# Swaps in an antibody Fv against a bacteriophage protein

The target, a bacteriophage protein: MEVRIKSVNGSSPLPANLQMDVVYKAVRIDANRMKVTCDDGQVITTSISKSGYLGDWGEWEILSEDSQQ

The starting heavy chain (HC) and light chain (LC), each numbered sequentially: VH: EVQLLESGGGLVQPGGSLRLSCAASGFTLDTGKMSWVRQAPGKGLEWVSSITLALGDTYYADSVKGRFTISRDNSKNTLYLQMNSLRAEDTAVYYCARLGFIGGGGGSGGDVWGQGTTVTVSS VL: QAVLTQPASLSASPGASASLTCTLRSGINVGYLAIYWYQQKPGSPPQYLLRYYSDSNKQQGSGVPSRFSGSKDASANAGILLISGLQSEDEADYYCMILRDYRWVFGGGTKLTVL

A model of the two together, with the target as the first chain:
């Protein structure tokens, strides 16, 4: 699936390997979590809503998702 | 010390094939991002292809998509670029590069580039 | 429509400063992207100089002198490489690059001549 930063909420800085306005490849773990491959090829596990990687509780936008079968 | 060494360049006719190799030392091909970047004579840098190593996803410039394939062999710690249906405009020095870790990792402070290998496509 | 635009050439005197610009295409916001800078001398591979996102999020390449620095001009939608105290060995080609969608996007390069 493809994701993008929707919002950065809180005072923590965005990690250096994640950028606004950039599409990332992700693999869903469950209803609220996914693995995202960052700009440098490192993989993070993040919540889709209230992500601690996006400020303190930012949000990811799902742009497209493969079959959930 | 992290090092990259390209090989496999040479003279080839249009429509031919060539496989480039990039031997890596000082790290393993299990995480991060490896790329091929080329430079035609007297021209600028052009990104060709990347692989994100943890999940094995591959990406290609539009000019090479369908003709070139990036791959790796972890047992040989080597990255490859299989180039098929070569054209005159593929003539370039081909660099292998590793993007340095930039997000919270304990990696090196920047990119590592090989010395390049020259591909000449001419009849 | 090039994604990154750099002037083809720039000249400056020894001891002066050079300001190399990397302008992003309309619709791409320089404030959202890290700008990578590379130096290339004839017959050599590119060498990483630095990455600049902000003053609190930047990285100097290993062994790169502090007289090389990055910044941004938001009104021009541009990344900037500043080289102060120019030396004859700074004569080279300079490329900017951004990472988007796992792709490397290079500018056309600037040839810096030190007179």
């Amino acid at each position: 699936m493809e994701v993008r930063i929707k919002s950065v909420n809180g005072s923590s800085p965005l990690p250096a390997n994640l950028q606004m306005d950039v599409v990332y490849k992700a693999v869903r773990i469950d209803a609220n979590r996914m693995k995202v491959t960052c700009d440098d090829g490192q993989v993070i596990t993040t919540s889709i809503s209230k992500s601690g990687y996006l400020g303190d509780w930012g949000e990811w936008e799902i742009l497209s998702e493969d079959s959930q079968q | 010390e992290v090092q990259l060494l390209e090989s496999g360049g040479g003279l080839v006719q249009p429509g031919g094939s060539l496989r480039l190799s990039c031997a890596a030392s000082g790290f393993t091909l299990d995480t991060g991002k490896m790329s091929w970047v080329r430079q035609a004579p007297g021209k600028g840098l052009e990104w060709v292809s990347s692989i994100t190593l943890a999940l094995g996803d591959t990406y290609y410039a539009d000019s090479v998509k369908g003709r070139f394939t990036i791959s790796r062999d972890n047992s040989k710690n080597t990255l490859y670029l299989q180039m098929n249906s070569l054209r005159a405009e593929d003539t370039a020095v081909y660099y292998c590069a590793r993007l340095g870790f930039i997000g919270g990792g304990g990696g090196s402070g920047g990119d590592v580039w090989g010395q390049g290998t020259t591909v000449t496509v001419s009849s | 429509q090039a994604v990154l635009t750099q002037p083809a050439s720039l000249s400056a005197s020894p001891g002066a400063s050079a300001s190399l610009t990397c302008t992003l295409r309309s619709g791409i916001n320089v404030g959202y992207l890290a700008i990578y800078w590379y130096q290339q001398k004839p017959g050599s591979p590119p060498q990483y100089l630095l990455r600049y996102y902000s003053d609190s999020n930047k990285q100097q390449g290993s062994g790169v002198p502090s007289r090389f620095s990055g910044s941004k001009d938001a009104s021009a939608n541009a990344g900037i490489l500043l080289i102060s105290g120019l030396q004859s060995e700074d004569e080279a080609d300079y490329y900017c690059m951004i990472l988007r969608d796992y792709r490397w996007v290079f500018g056309g390069g600037t040839k810096l001549t030190v007179l």

All structures and binding outcomes here are computed predictions, not measurements.

## HC Lys33→Arg / HC Gly105→Asp / LC Leu33→Thr

HC Lys33 grazes target Asp39, Asp40 and Gly41, HC Gly105 grazes target Gln42, and LC Leu33 rests against target Gln19. How do these swaps affect the predicted favourability of binding?

It falls sharply. No reliable pose emerges, and no single swap can be blamed.

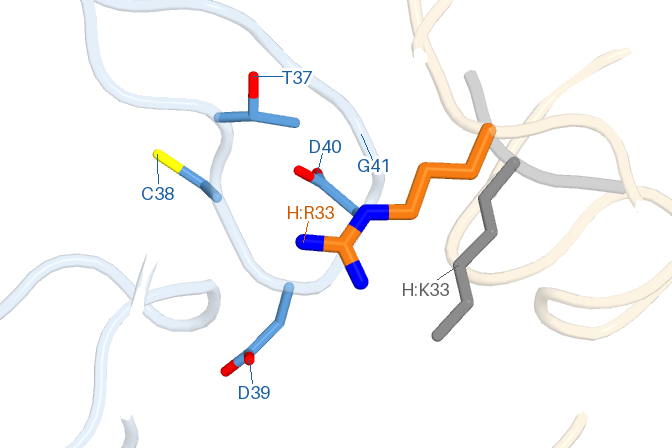
HC Lys33→Arg (old side chain gray, new orange) beside target Thr37 through Gly41 (blue). Only one of the repeated predictions is pictured each time, with dashes for its possible hydrogen bonds; some don't hold up in repeat predictions, and the text doesn't count them.

## HC Ile102→Arg

In CDR-H3, Ile102 lies against target Ala16, Asn17 and Asp40, and its backbone hydrogen-bonds to that aspartate. Does arginine leave predicted binding unchanged?

No, it drops steeply. The complex becomes too uncertain for contacts to explain why.

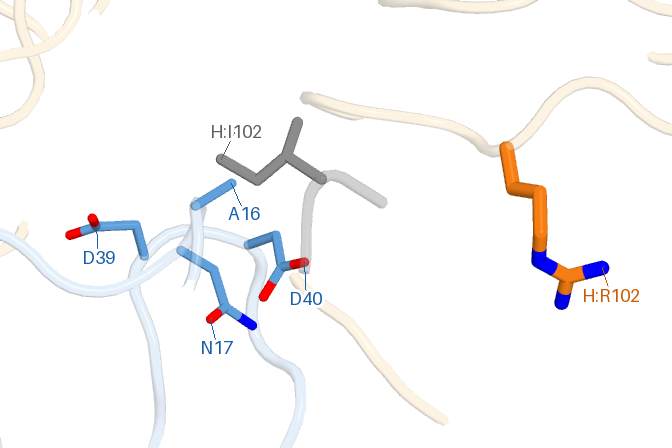
HC Ile102→Arg, laid onto the earlier pose, near target Ala16, Asn17 and Asp40.

## HC Lys33→Tyr / HC Ile102→Ala / LC Tyr102→Phe

Both HC residues border target Asp40. LC Tyr102 covers target Tyr24, Lys25 and Thr37, hydrogen-bonding to the backbones of the last two. Do these swaps make the modelled association less stable?

Yes, much less, with no dependable pose. Losing the LC tyrosine's hydroxyl may contribute, but that swap is not isolated.

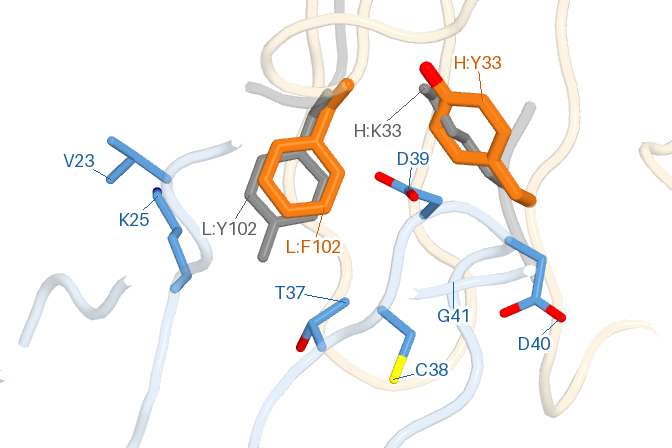
LC Tyr102→Phe / HC Lys33→Tyr near target Lys25, Thr37 and Asp40.

## HC Lys33→Leu

Lys33, in CDR-H1, only skims target Asp39, Asp40 and Gly41. What's the predicted binding outcome of leucine here?

An improvement, making this the running best. HC Leu33 sits against target Asp40, and their backbones hydrogen-bond. HC Thr31 also bonds to target Gly41's backbone, LC Leu99 meets target Asp39, and LC Arg100 forms a salt bridge with target Asp21. Leucine's shape probably lets the loops settle closer together.

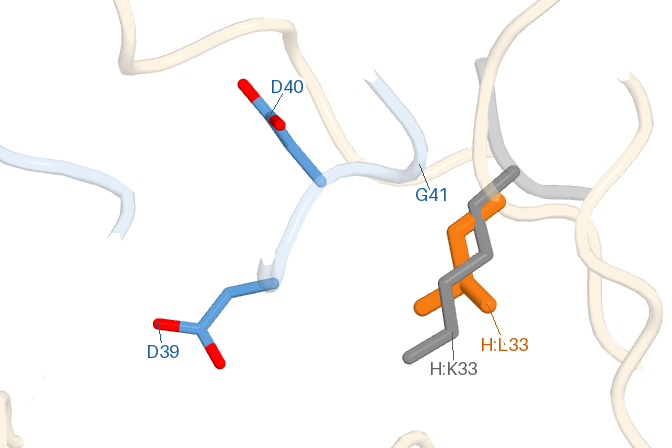
HC Lys33→Leu beside target Asp39, Asp40 and Gly41.

## HC Phe101→Tyr

Phe101, in CDR-H3, leans on target Asp40 and Gln42. What is the expected outcome of adding a hydroxyl?

Probably unchanged binding, so phenylalanine stays. Tyrosine keeps only the target Gln42 contact, suggesting that the ring's other contact matters little.

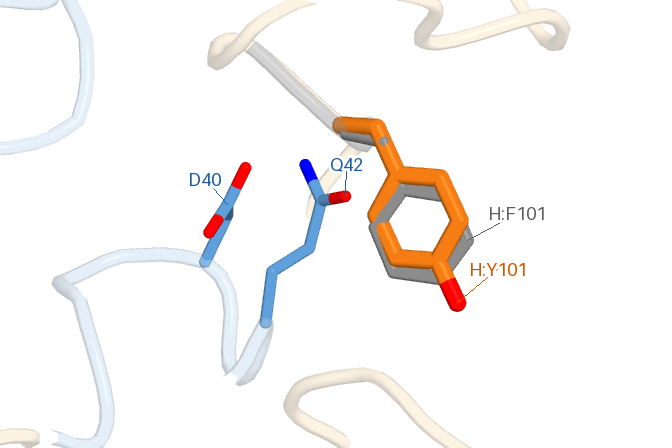
HC Phe101→Tyr beside target Asp40 and Gln42.

## LC Leu99→Gln

Leu99, in CDR-L3, touches target Asp39 and bonds through its backbone to target Gln19. Does glutamine weaken predicted binding?

Yes, greatly, and no trustworthy pose remains. A polar amide may be costly to bury where leucine fits.

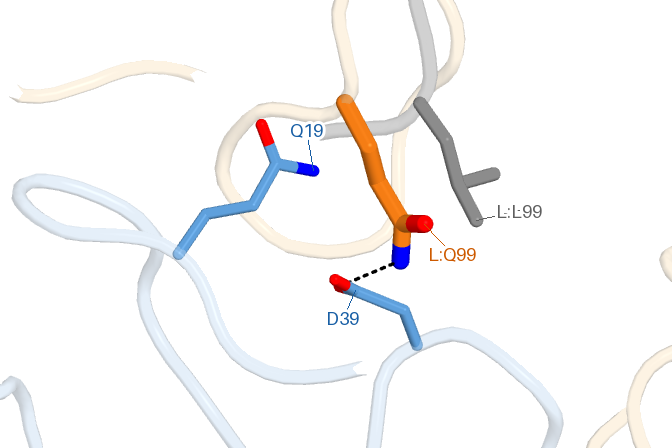
LC Leu99→Gln near target Gln19 and Asp39.

## HC Phe101→Thr / HC Ile102→Ser / LC Asp101→Ser

The two hydrophobic HC residues together touch target Ala16, Asn17, Asp40 and Gln42, while LC Asp101 bonds to target Val23's backbone. How do small polar replacements affect the computed favourability of binding?

It rises, and all three enter the running best. HC Thr101 still touches target Gln42, and the serines preserve the bonds to target Asp40 and Val23. Some packing disappears, as do HC Gly103's bond to target Asp40 and LC Arg100's links to target Asp21. These contacts do not explain the gain, and no one swap earns the credit.

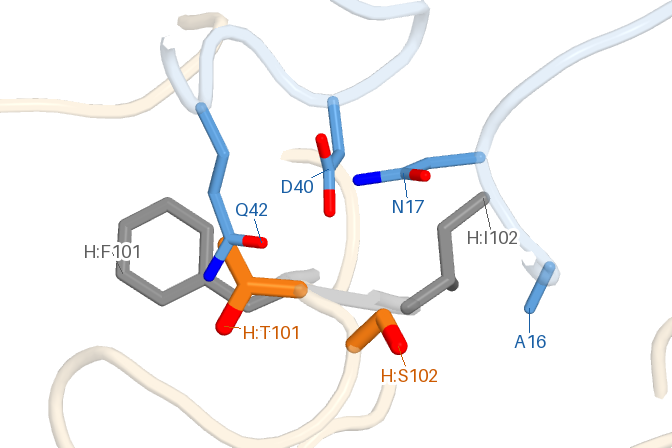
HC Ile102→Ser / HC Phe101→Thr near target Ala16, Asn17, Asp40 and Gln42.

## HC Leu33→Ile / LC Tyr32→Leu / LC Tyr102→Phe

HC Leu33 holds target Asp40, LC Tyr32 covers target Met20 and Asp21, and LC Tyr102 bonds to target Lys25 and Thr37. Do these swaps leave predicted binding unchanged?

No, it falls a long way. Isoleucine and phenylalanine still touch the target but lose their predecessors' hydrogen bonds, and LC Leu32 barely reaches it. Bonds from LC Ala34 and Ser101 also vanish. These losses probably outweigh new contacts from LC Tyr53 and Arg100, though the swaps' effects cannot be separated.

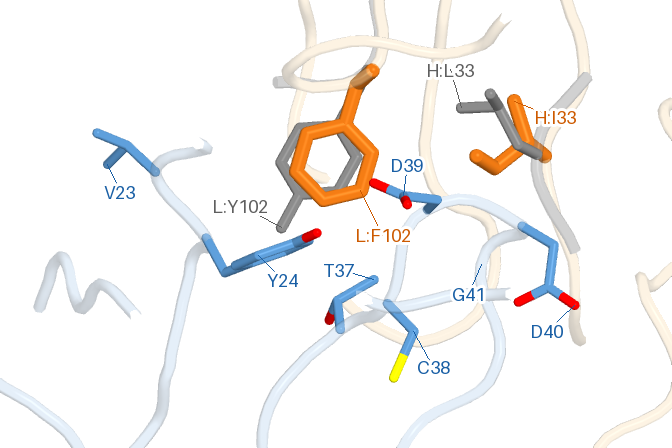
LC Tyr102→Phe / HC Leu33→Ile near target Tyr24, Thr37 and Asp40.

## HC Gly100→Thr

Gly100, in CDR-H3, brushes target Asp40. Does threonine make the modelled association less stable?

No, stability is about the same, and glycine stays. Threonine makes equally little contact. HC Ser102 gains target Asn17 while LC Leu99 loses its bond to target Gln19, possibly an even trade.

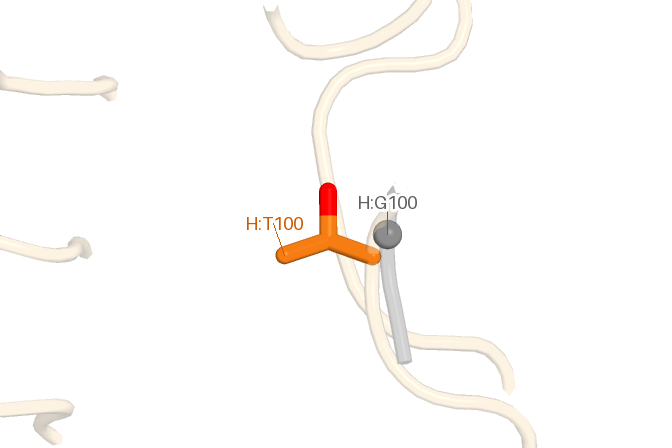
HC Gly100→Thr, with no target residue close enough to draw.

## LC Asn57→Phe

Asn57, in CDR-L2, touches target Ala16 and bonds to target Leu14's backbone. What's the predicted binding outcome of phenylalanine?

No meaningful shift, so it is not kept. The ring meets target Pro13 and Ala16, and LC Tyr53 takes over the bond to target Leu14, perhaps offsetting contacts lost by LC Tyr32 and Ala34.

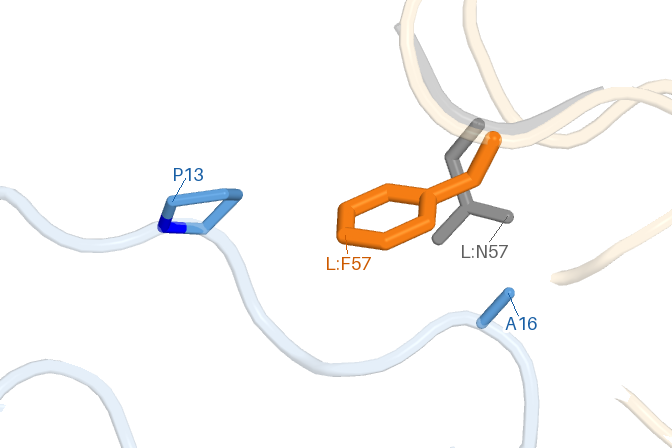
LC Asn57→Phe near target Pro13 and Ala16, with the old binder laid onto the new pose.

## HC Gly100→Arg / HC Ser102→Thr / LC Tyr32→Asp

HC Gly100 skims target Asp40, HC Ser102 bonds to it, and LC Tyr32 covers target Met20 and Asp21. What is the expected outcome of these swaps?

Probably diminished binding. All three new residues make only glancing contact, and the bonds from HC position 102 and LC Ala34 are lost. Replacing a ring with a negative charge near target Asp21 may be part of the cost.

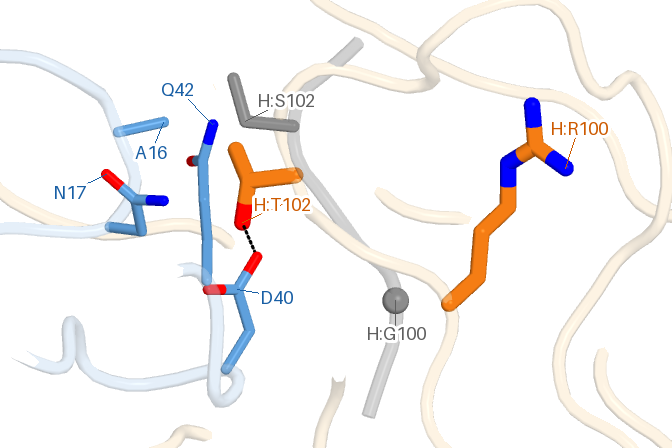
HC Ser102→Thr / HC Gly100→Arg near target Asn17, Asp40 and Gln42.

## HC Thr52→Trp

Thr52, in CDR-H2, sits against Thr37 on a target strand. Does tryptophan weaken predicted binding?

Yes, severely, leaving no convincing pose. The large indole probably lacks room against the strand.

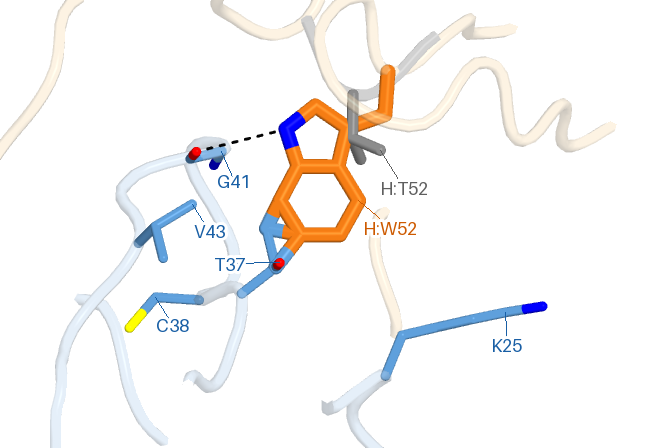
HC Thr52→Trp near target Lys25, Thr37 and Val43.

## HC Ser102→Lys / HC Gly104→Lys / LC Arg51→Ser

HC Ser102 bonds to target Asp40, HC Gly104 has no steady partner, and LC framework residue Arg51 grazes target Ala16. Do these swaps destabilize the modelled association?

No, stability is similar, and the running best stands. HC Lys102 keeps the bond and touches target Ala16, while the other two hardly engage. Because that bond uses the binder's backbone, it can plausibly survive some side-chain changes.

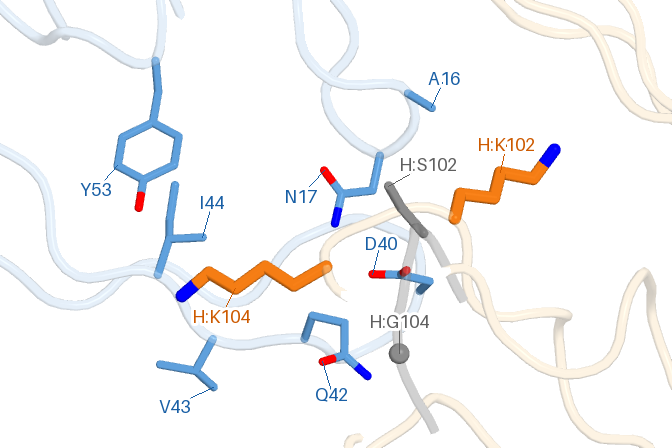
HC Ser102→Lys / HC Gly104→Lys near target Ala16, Asp40 and Tyr53.

## HC Thr101→Glu

HC Thr101 rests on target Gln42. How does glutamate affect the predicted favourability of binding?

It is essentially unaffected, so threonine stays. HC Glu101 and Thr31 both hydrogen-bond to target Gln42, but these bonds may merely replace ones made with water.

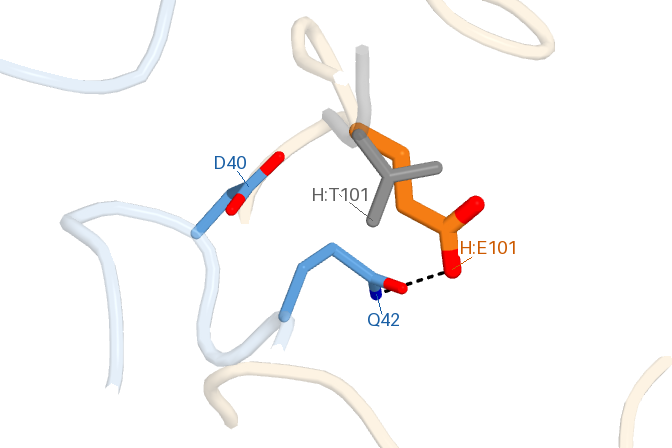
HC Thr101→Glu beside target Asp40 and Gln42.

## HC Ser102→Asn

HC Ser102 holds target Asp40 through a backbone hydrogen bond. Does asparagine leave predicted binding unchanged?

Yes, more or less, and serine stays. The bond persists, and the amide apparently finds nothing more to hold.

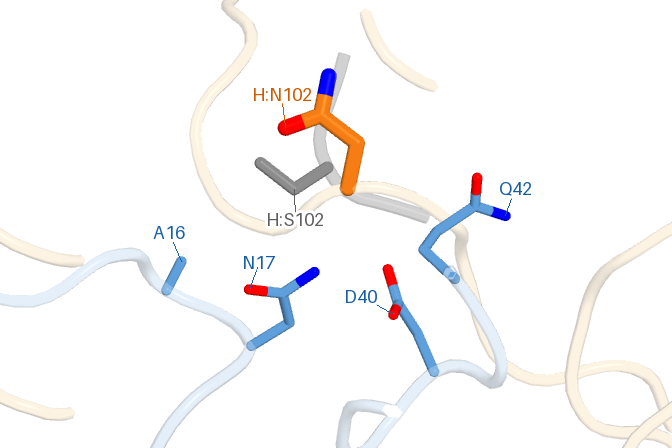
HC Ser102→Asn near target Ala16, Asn17 and Asp40.

## LC Asn57→Val

LC Asn57 contacts target Ala16 and bonds to target Leu14's backbone. What's the computed binding outcome of valine?

No real shift, so asparagine stays. Valine keeps the packing but drops the hydrogen bond, which therefore seems dispensable.

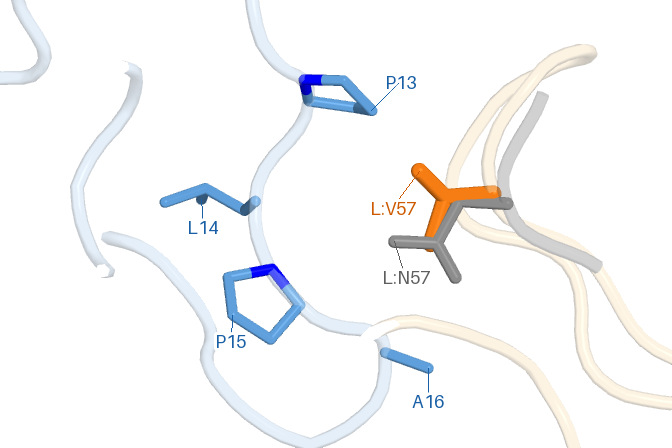
LC Asn57→Val beside target Pro13 through Ala16.

## HC Thr52→Ala / HC Tyr59→Val / HC Thr101→Arg

HC Thr52 touches target Thr37, HC Tyr59 grazes target Lys25, and HC Thr101 meets target Gln42. What is the expected outcome of these swaps?

Probably unchanged binding, and none is kept. The smaller residues lose contact, as do LC Tyr32 and Ala34. Gains may compensate, including HC Arg101's hydrogen bond to target Gln42 and HC Leu55's packing against target Val43.

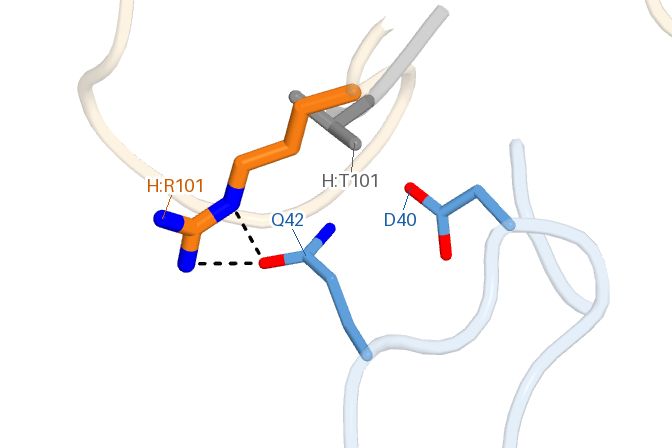
HC Thr101→Arg beside target Asp40 and Gln42.

## LC Ala34→Gln

Ala34, in CDR-L1, bonds through its backbone to target Gln19. Does glutamine weaken predicted binding?

No, it strengthens it, and this variant becomes the running best. LC Gln34 keeps that bond, lies against target Gln19 and hydrogen-bonds to target Ala16's backbone. HC Thr31 also bonds to target Gln42. The longer polar side chain probably bridges a gap that alanine cannot.

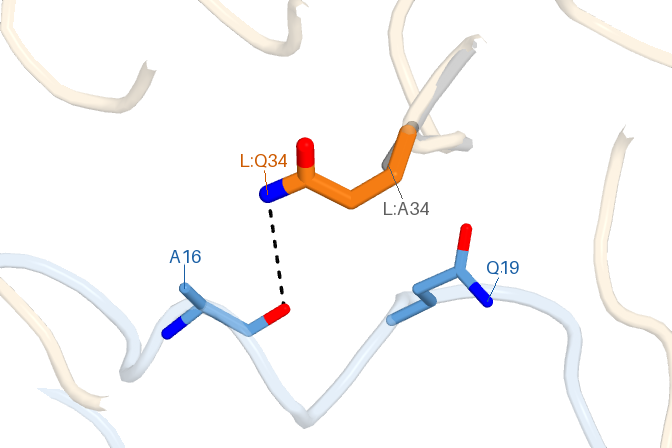
LC Ala34→Gln beside target Ala16 and Gln19.

## HC Lys33→Leu / HC Phe101→Thr / HC Ile102→Ser / LC Ala34→Gln / LC Asp101→Ser

The best design overall carries these five swaps. It is predicted to bind far better than the start, with a confidently modelled interface.

Its sequence: VH: EVQLLESGGGLVQPGGSLRLSCAASGFTLDTGLMSWVRQAPGKGLEWVSSITLALGDTYYADSVKGRFTISRDNSKNTLYLQMNSLRAEDTAVYYCARLGTSGGGGGSGGDVWGQGTTVTVSS VL: QAVLTQPASLSASPGASASLTCTLRSGINVGYLQIYWYQQKPGSPPQYLLRYYSDSNKQQGSGVPSRFSGSKDASANAGILLISGLQSEDEADYYCMILRSYRWVFGGGTKLTVL

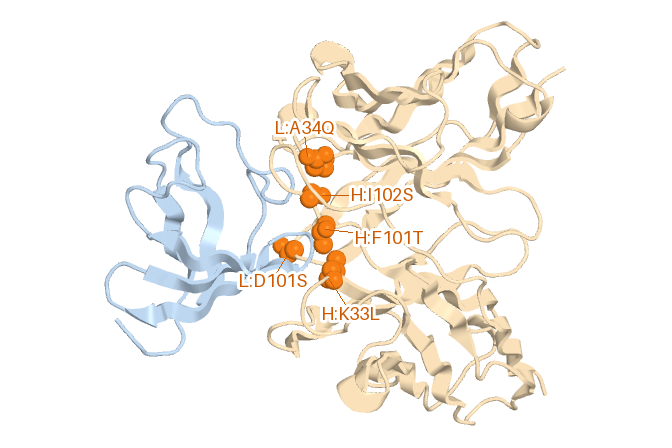
The final complex, target pale blue and binder pale orange, with changed side chains as orange spheres.

The predictions favour close packing combined with hydrogen bonds to the target's backbone. That means leucine at HC 33 against target Asp40, glutamine at LC 34 spanning target Ala16 and Gln19, and probably tyrosine at LC 102 along target Lys25 and Thr37. They also favour nonpolar leucine at LC 99, a small residue at HC 52 and, less certainly, a ring at LC 32 over target Met20 and Asp21.

Small polar residues suffice at HC 101, HC 102 and LC 101. HC 101 and LC 57 accept varied side chains, and HC 102 keeps its backbone bond to target Asp40 with several.

The swaps to avoid are tryptophan at HC 52, glutamine at LC 99 and, at least in the starting design, arginine at HC 102. Replacing LC Tyr32 or Tyr102 also looks risky, although both are changed only alongside other swaps.